Designing a nanobody against an HMA domain-containing protein

The target is an HMA domain-containing protein from Kiritimatiellota: MKKQLLYSIFLVAALLSAACHRNDIRTETFQIEQLRSDEGVQLIAKALKTLPGIQEIRPNLETHTLTVVFNGRMLYLKNIEYTIVHAGFSLPYWPAPDEAKASLPEELQ

The starting nanobody, numbered sequentially along its chain: QVQLVESGGGLVQAEGSLRLSCLVSGDSDNFIMMGWYRQAPGKQREFVARILSDGDIKYADSVRGRFTISKDNSKKTLYLQMGSLQPEDTAVYYCRLLVLRDYWGQGTQVTVSS

Backbone model:
């Protein structure tokens, strides 16, 4: 009985430890109307490569969206948004500063 | 790290065909873009074709209908099937892989004689 209880507690602790140590992988999709060309893809990827924990970037030029897969233990959503915006790409709820937007090729402004 | 090795170039007569291959070694599972570019003597490097990670394919107007880009994930190989070749297609053809870092191959020469 005491042995069986110890095994049960250990198994639960092991399962909880595994859950605590799992990567917190998150997926977020951003509407970016300026994401209209392959040059835009290259520029936004260049900006995001400075961030830790990004796993995957999936652009869609038909819908003007960017899907980002990232480790939430290493990176907050707001860090991604800040980086996008300060690279000159406006979000619907966060317009890019004029200076950042001016740094982009004219067709992406 | 990632390495790109192009092959399949060479000398071919006009209206002929060639298939370029780009073997990708290293971690490319999360690519953003794969593509082909070319540079003719005395000209700037120009876009030929690319595949986005969502599967969208784009061609330069000068090659649309004659060239086909494809990939084989099991062989980790990007292809460019080139048909109806003309002397103006003469160039060094480069493979490109964009993950979070941008990688380029060394290039493969394609020469088309009249």
């Amino acid at each position: 009985m005491k042995k069986q209880l110890l095994y049960s507690i250990f198994l639960v602790a092991a399962l909880l430890s595994a859950a605590c140590h799992r990567n917190d992988i998150r997926t977020e999709t951003f509407q970016i109307e300026q994401l209209r060309s392959d040059e835009g893809v290259q520029l936004i990827a260049k900006a995001l490569k400075t961030l830790p924990g990004i796993q995957e970037i999936r652009p869609n030029l038909e819908t003007h969206t960017l899907t980002v897969v990232f480790n939430g233990r290493m990176l907050y959503l707001k860090n991604i948004e800040y980086t996008i915006v300060h690279a000159g790409f406006s979000l619907p709820y966060w317009p890019a500063p004029d200076e950042a937007k001016a740094s982009l090729p004219e067709e992406l402004q | 790290q990632v390495q790109l090795v192009e092959s399949g170039g060479g000398l071919v007569q006009a209206e002929g065909s060639l298939r370029l291959s780009c073997l990708v070694s290293g971690d490319s599972d999360n690519f953003i873009m794969m593509g082909w570019y070319r540079q003719a003597p005395g000209k700037q490097r120009e876009f030929v074709a690319r595949i986005l990670s969502d599967g969208d394919i784009k061609y330069a107007d000068s090659v649309r209908g004659r060239f086909t880009i494809s990939k084989d994930n099991s062989k980790k190989t990007l292809y460019l099937q080139m048909g109806s070749l003309q002397p103006e297609d003469t160039a060094v053809y480069y493979c490109r892989l964009l993950v979070l870092r941008d990688y380029w191959g060394q290039g493969t020469q394609v020469t088309v004689s009249s």

All structures and binding changes here are computational predictions, not laboratory observations.

1. Can histidine in place of the binder's Asp54, with tyrosine in place of Arg96, be regarded as beneficial for engaging the target? Yes, the predicted benefit is large. In CDR2, Asp54 only grazes the target's Pro59 and Asn60, whereas histidine hydrogen-bonds to the Pro59 backbone and rests against Asn60. In CDR3, tyrosine preserves arginine's hydrogen bond to the target's Gln42. Either substitution may be responsible, and both enter the template on which later variants build.

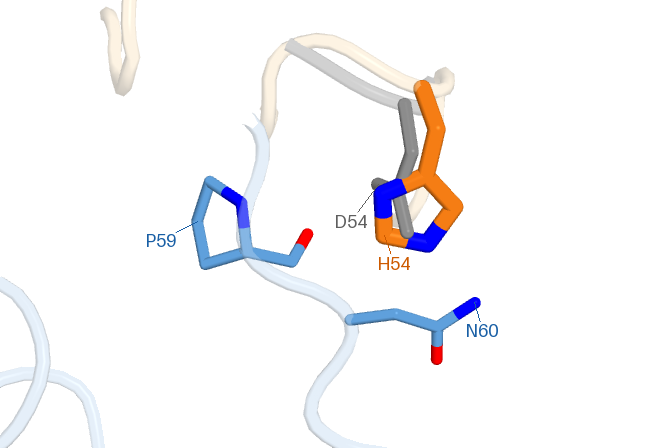
Histidine in place of Asp54 beside the target's Pro59 and Asn60, with the old side chain gray, the new one orange and target residues blue. Each close-up shows one of several predicted models, with close polar atoms joined by dashes; the description keeps to bonds found in a majority of the models.

2. What do leucine in place of Ile32, tryptophan in place of His54 and alanine in place of Asp56 do to binding? They greatly weaken predicted binding. In the template, Ile32 of CDR1 lies against the target's Ile57 and Pro59, and Asp56 sits near the similarly charged Glu62. The variant has no reliable pose, so any crowding by tryptophan is conjecture. The template stays.

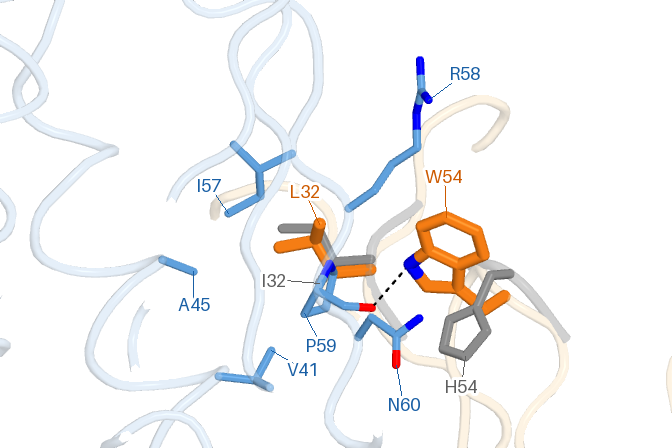
Tryptophan in place of His54 and leucine in place of Ile32, near the target's Ile57, Pro59 and Asn60.

3. Is the variant with tyrosine in place of Arg50, phenylalanine in place of Tyr96 and glutamine in place of Leu98 an upgrade or a downgrade? A steep predicted downgrade, and it is dropped. Its placement is uncertain, but tyrosine cannot reproduce Arg50's salt bridge to the target's Asp38. Phenylalanine lacks a hydroxyl for bonding to the target's Gln42, and glutamine is more polar than the leucine touching that residue.

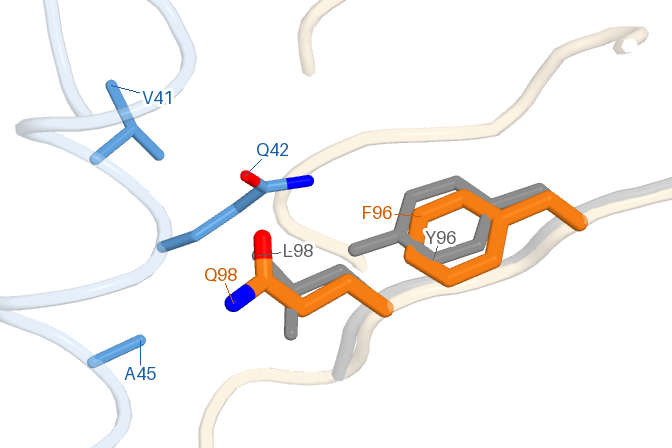
Glutamine in place of Leu98 and phenylalanine in place of Tyr96, laid onto the template's pose near the target's Gln42 and Ala45.

4. Do threonine in place of Ser53, serine in place of Asp56 and histidine in place of Tyr96 render the binder less effective? Yes, far less effective in the model. Threonine meets the target's Arg58 more fully than Ser53 does, and Ser56 removes a negative charge near Glu62. However, the shorter His96 hardly reaches the target's Gln42, and the lost hydrogen bond may outweigh both changes. None is kept.

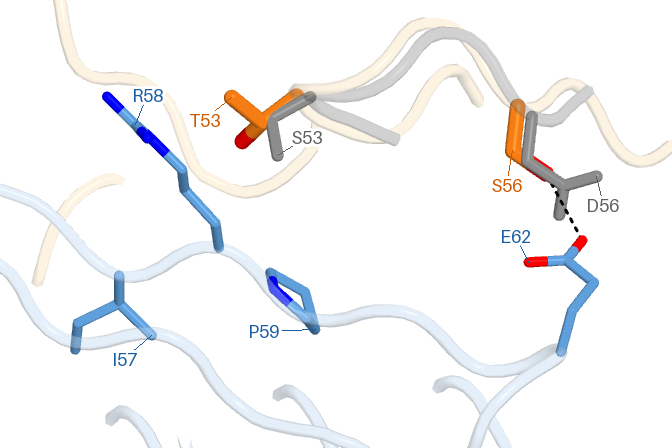
Threonine in place of Ser53 and serine in place of Asp56, near the target's Arg58 and Glu62.

5. Would leucine in place of Phe31, alanine in place of Ile32 and proline in place of Leu98 bind better or worse than the template? Much worse, by prediction, so the template stands. Ala32 and Pro98 keep their predecessors' partners, but position 31 loses its faint touch on the target's Ile57 and the binder shifts. It gains a hydrogen bond to the Ile57 backbone and a salt bridge to Asp38, apparently too little to replace lost contacts with the target's Gln42, Ile54 and Glu56.

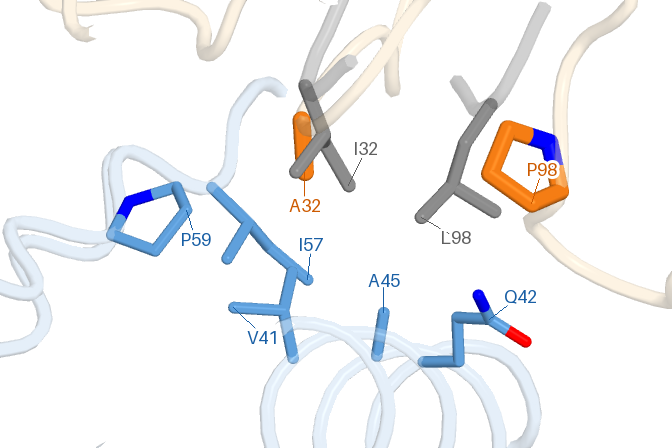
Alanine in place of Ile32 and proline in place of Leu98, near the target's Gln42, Ile57 and Pro59.

6. Can arginine in place of Lys58, threonine in place of Tyr96 and histidine in place of Arg101 be considered beneficial? No, they are predicted to be detrimental and are discarded. The binder's Arg58 turns a glancing contact with the target's Asp38 into a salt bridge. Yet Thr96 loses the hydrogen bond to Gln42, and His101 gives up a marginal contact with Lys49. The extra charge pair seems insufficient compensation.

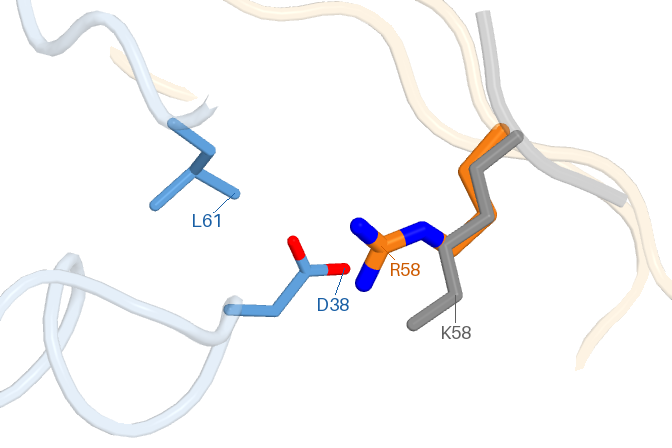
Arginine in place of Lys58, near the target's Asp38 and Leu61.

7. What do glutamate in place of Asp56 and lysine in place of Leu98 do to binding? They weaken it sharply in the prediction, and neither is retained. No dependable pose emerges. Glutamate keeps a negative charge at a position near the target's Glu62, while lysine brings a charge to where leucine meets the helix at Gln42. Either could be unfavorable.

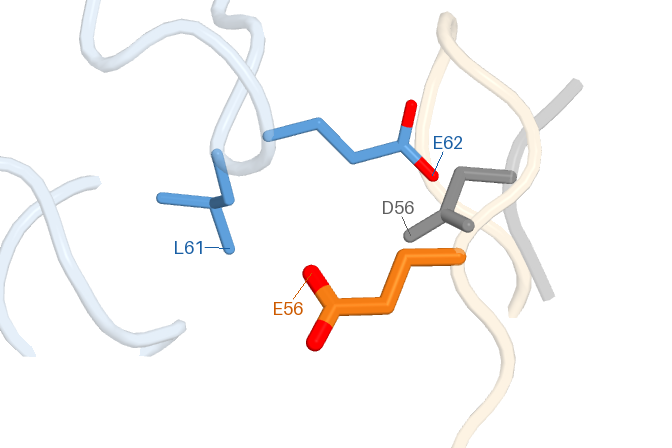
Glutamate in place of Asp56, near the target's Leu61 and Glu62.

8. Is phenylalanine in place of Tyr96, with arginine in place of Leu98, an upgrade or a downgrade? A major computed downgrade, leaving the template unchanged. Both original side chains meet the target's Gln42. Removing a hydroxyl from one and adding a charge to the other plausibly disrupts that patch, although the modelled complex is too uncertain to show how.

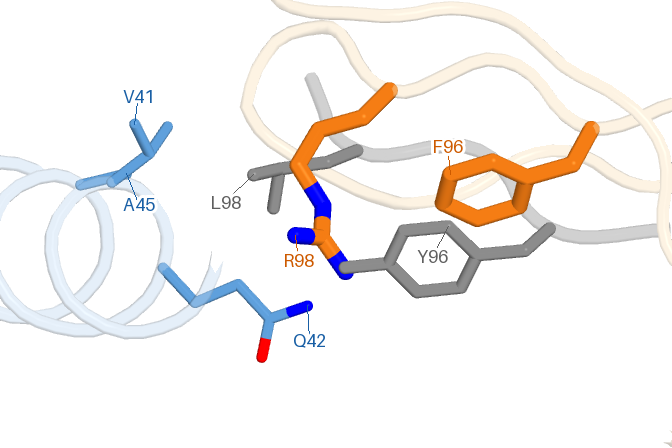
Arginine in place of Leu98 and phenylalanine in place of Tyr96, near the target's Val41, Gln42 and Ala45.

9. Do glutamine in place of Asn30 and tyrosine in place of Ser53 make the binder less effective? Yes, it is predicted to be much less effective, and both are rejected. Gln30 still touches the target's Glu56 but loses asparagine's hydrogen bond to the Gln55 backbone. Tyr53 adds packing and a hydrogen bond with the target's Arg58, and the binder's Leu52 now reaches Pro59. These contacts do not explain so large a drop.

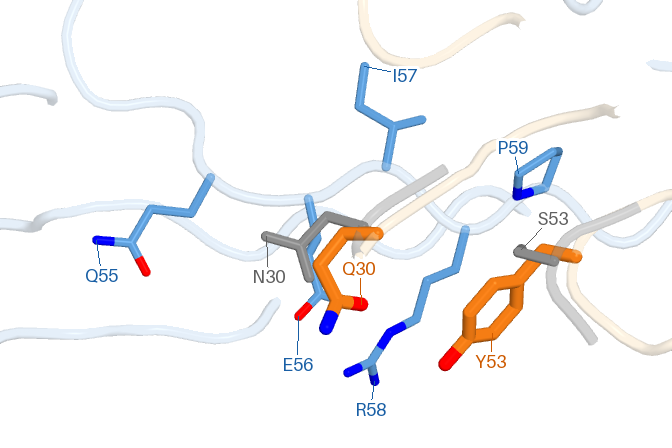
Tyrosine in place of Ser53 and glutamine in place of Asn30, along the target's Gln55 to Pro59.

10. Would alanine in place of Ser53, leucine in place of Asp56 and arginine in place of Tyr96 bind better or worse than the template? Far worse, the model says, so nothing carries forward. Ala53 just brushes the target's Arg58, Leu56 lies against Glu62, and Arg96 maintains the hydrogen bond to Gln42. Leucine may be a poor neighbor for a carboxylate, and bonding to Gln42 is evidently no guarantee.

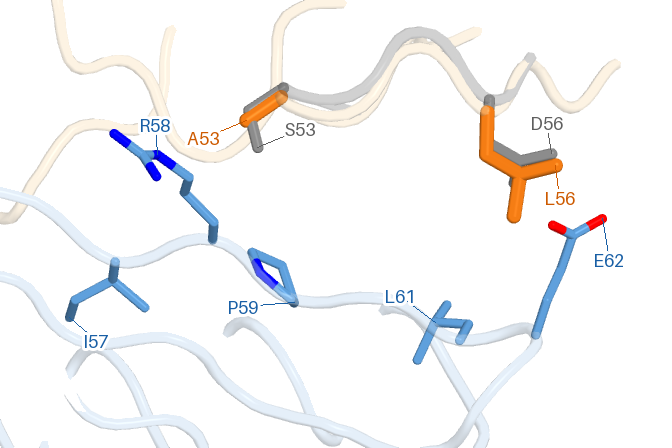
Leucine in place of Asp56 and alanine in place of Ser53, near the target's Arg58 and Glu62.

11. Can tyrosine in place of Phe31, aspartate in place of Ser53 and arginine in place of Tyr96 be counted as beneficial? No, the predicted harm is large, and the template remains. Phe31 and Ser53 only skim the target's strand around Ile57. Aspartate might seem a match for the target's nearby Arg58, but no trustworthy pose supports that pairing or singles out a cause.

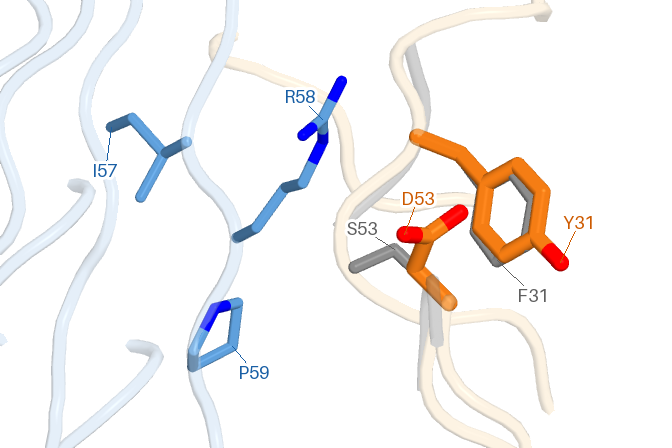
Aspartate in place of Ser53 and tyrosine in place of Phe31, near the target's Ile57, Arg58 and Pro59.

12. What do proline in place of Arg50 and valine in place of Ser53 do to binding? They severely reduce computed binding and are set aside. The binder cannot be placed reliably. Proline forfeits the salt bridge to the target's Asp38 and may distort the binder's own strand, while valine adds branched bulk at a position that lightly touches the target's Ile57 to Pro59.

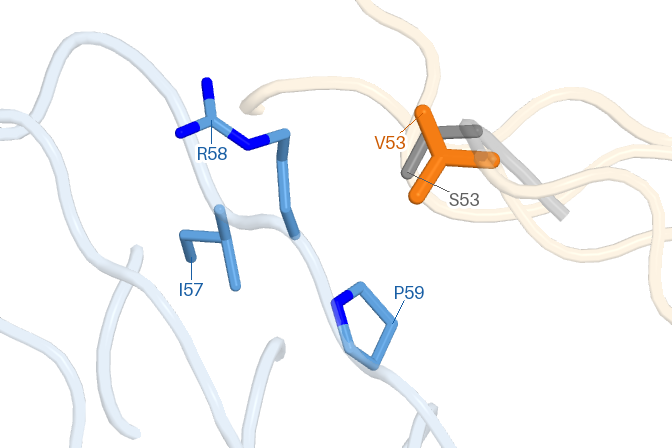
Valine in place of Ser53, near the target's Ile57, Arg58 and Pro59.

13. Is methionine in place of Ile32, with proline in place of Leu98, an upgrade or a downgrade? A large downgrade in the prediction, so neither stays. The pose is unresolved. Flexible methionine may fit the target's Ile57 and Pro59 less snugly than isoleucine, and proline could constrain CDR3 where it meets the target's Gln42.

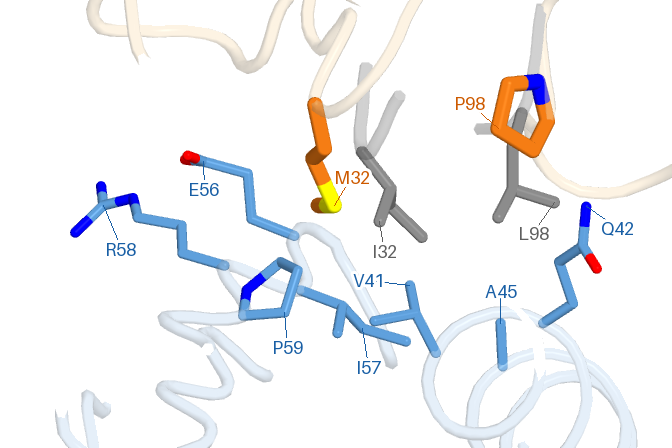
Methionine in place of Ile32 and proline in place of Leu98, laid onto the template's pose near the target's Gln42, Ile57 and Pro59.

14. Do methionine in place of Phe31 and histidine in place of Arg50 leave the binder less effective? Yes, much less so by computation, and the template holds. Histidine is shorter than arginine and mostly uncharged, making it a poor salt-bridge partner for the target's Asp38. Without a credible pose, the loss of Phe31's ring near the target's Ile57 also remains a suspect.

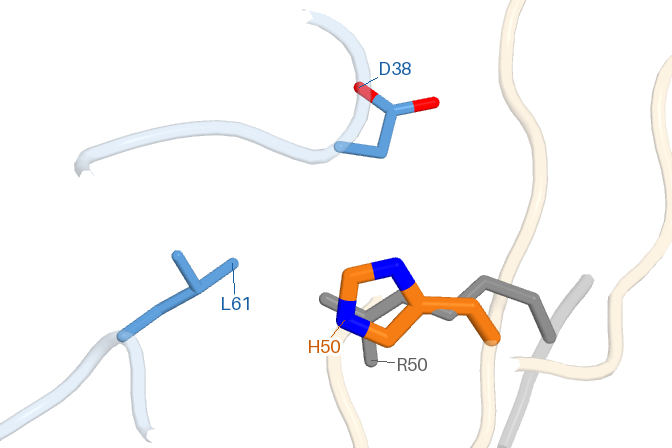
Histidine in place of Arg50, near the target's Asp38 and Leu61.

15. Would glutamine in place of Leu52 and phenylalanine in place of Leu100 bind better or worse than the template? Far worse, as modelled, and the pair is dropped. In the template, Leu52 contacts the target's Leu61, and Leu100 its Ile54 and Ile57. Glutamine makes the first hydrophobic contact polar, while phenylalanine enlarges the side chain at the second. With no settled pose, their effects cannot be separated.

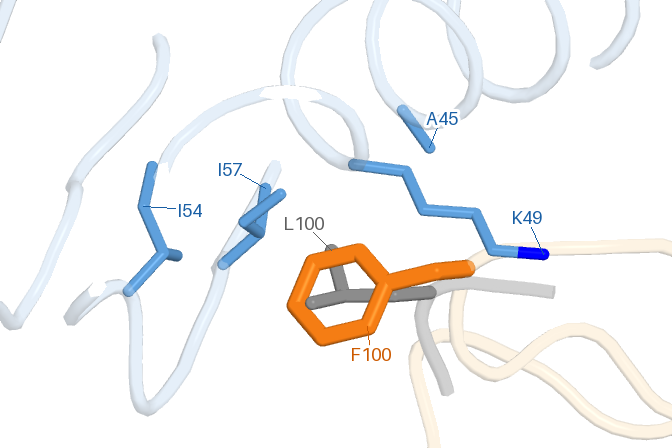
Phenylalanine in place of Leu100, near the target's Ala45, Lys49, Ile54 and Ile57.

16. Can histidine in place of Asn30, serine in place of Asp56 and leucine in place of Val99 be regarded as beneficial? Yes, they bring a predicted gain, and all join the template. His30 trades a hydrogen bond to the target's Gln55 backbone for one to Glu56. Ser56 replaces likely repulsion from the target's Glu62 with a hydrogen bond, which suggests its companions caused the loss in variant 4. Position 99 makes no lasting contact either way.

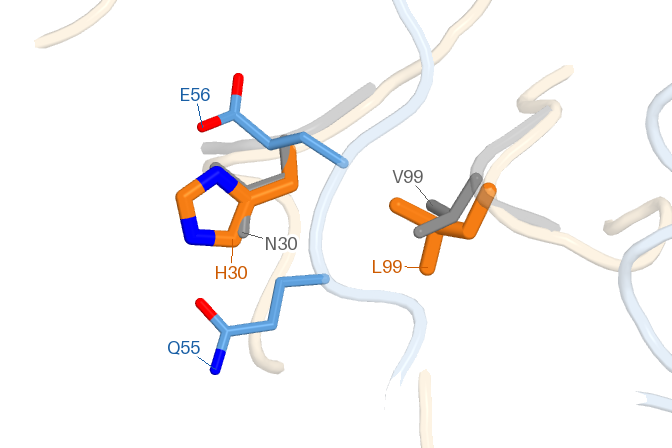
Histidine in place of Asn30 and leucine in place of Val99, with the target's Gln55 and Glu56.

17. What do glycine in place of Ser53, threonine in place of Leu98 and lysine in place of Leu100 do to binding? They greatly weaken predicted binding and are not adopted. Gly53 loses touch with the target, and Thr98 only grazes Gln42 and Ala45, which leucine covers. Lys100 abandons the target's Ile54 and Ile57, lingering near the like-charged Lys49. Tyr96 also loses its hydrogen bond, suggesting that CDR3 loosens as a whole.

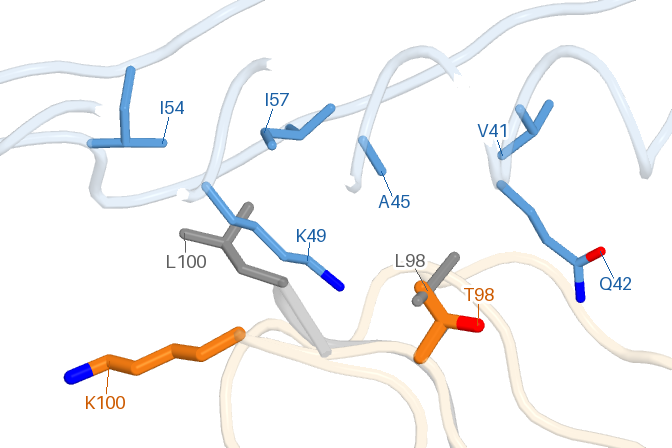
Lysine in place of Leu100 and threonine in place of Leu98, near the target's Gln42, Ala45, Lys49, Ile54 and Ile57.

18. Is the variant with aspartate in place of Ile32, proline in place of Leu52 and isoleucine in place of Tyr96 an upgrade or a downgrade? A heavy predicted downgrade, so the template is kept. No convincing pose forms. Aspartate brings charge to the target's nonpolar Ile57 and Pro59, proline may spoil the fit against Pro59 and Leu61, and isoleucine's side chain cannot hydrogen-bond to Gln42.

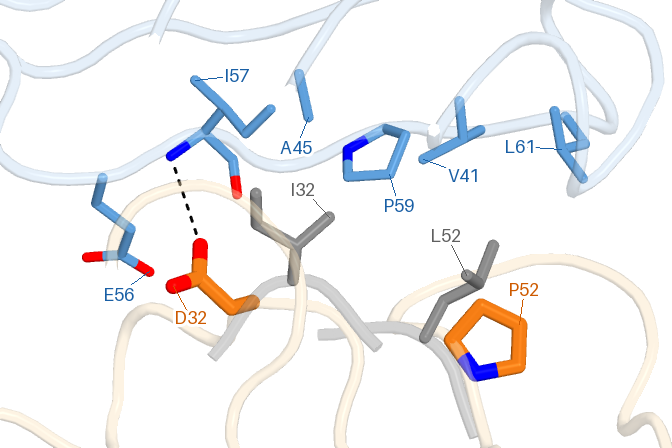
Aspartate in place of Ile32 and proline in place of Leu52, near the target's Ile57, Pro59 and Leu61.

19. Do asparagine in place of His54 and phenylalanine in place of both Leu98 and Leu100 render the binder less effective? No, it is predicted to be more effective, and all are kept. Both rings preserve leucine's contacts, with Phe98 also reaching the target's Lys46 and Phe100 its Ala45. This broader coverage of the helix may outweigh Asn54's loss of the hydrogen bond to the target's Pro59. It also casts suspicion on Gln52 in variant 15.

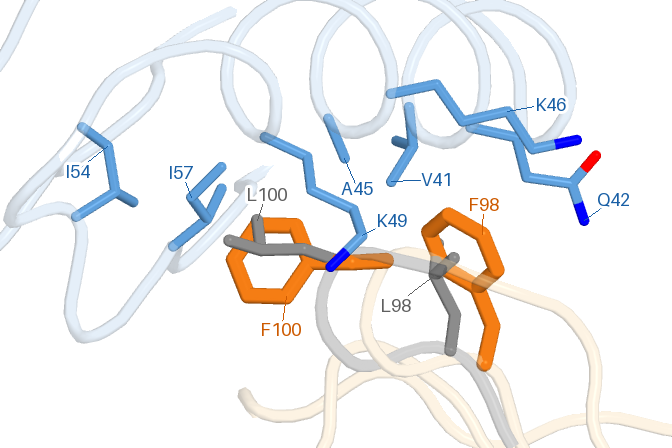
Phenylalanine in place of Leu100 and Leu98, near the target's Gln42, Ala45, Lys46, Lys49, Ile54 and Ile57.

Variant 19 is the best design overall, with a confidently modelled interface and far better predicted binding than the start: QVQLVESGGGLVQAEGSLRLSCLVSGDSDHFIMMGWYRQAPGKQREFVARILSNGSIKYADSVRGRFTISKDNSKKTLYLQMGSLQPEDTAVYYCYLFLFRDYWGQGTQVTVSS

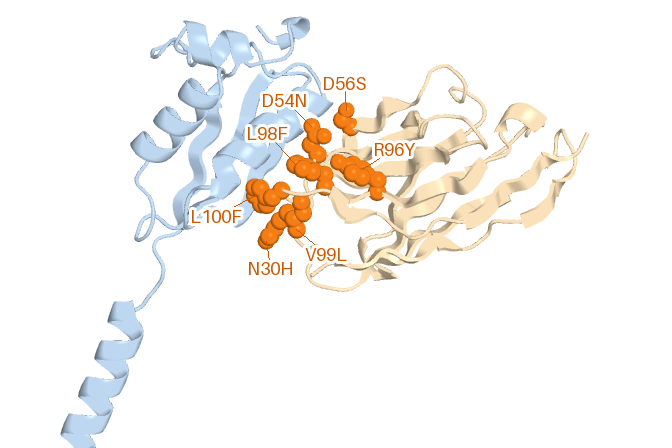
The final complex, with the target pale blue, the binder pale orange and side chains that differ from the start as orange spheres.

The predictions favor a hydrophobic center with well-matched polar partners around it, though substitutions always come in groups and individual roles are inferred. In CDR3, they favor phenylalanine at 98 and 100, covering the target's helix from Gln42 to Lys49 and its Ile54 and Ile57. The binder's Ile32, Met33 and Leu52 add nonpolar contact with the target's Pro59, Val41 and Leu61, respectively.

Among polar positions, the model favors Arg50 for a salt bridge to the target's Asp38 and Tyr96 for a hydrogen bond to its Gln42. Neutral hydrogen-bond donors, His30 and Ser56, suit the target's Glu56 and Glu62. The binder's position 54 can do without its hydrogen bond, at least alongside the two phenylalanines.

The predictions argue against proline or polar and charged side chains at the hydrophobic positions, and against negative charge beside the target's Glu62. Every variant replacing the binder's Arg50 or Tyr96 fares worse, as does every one altering Phe31 or Ser53, so even these lightly touching residues seem best left alone.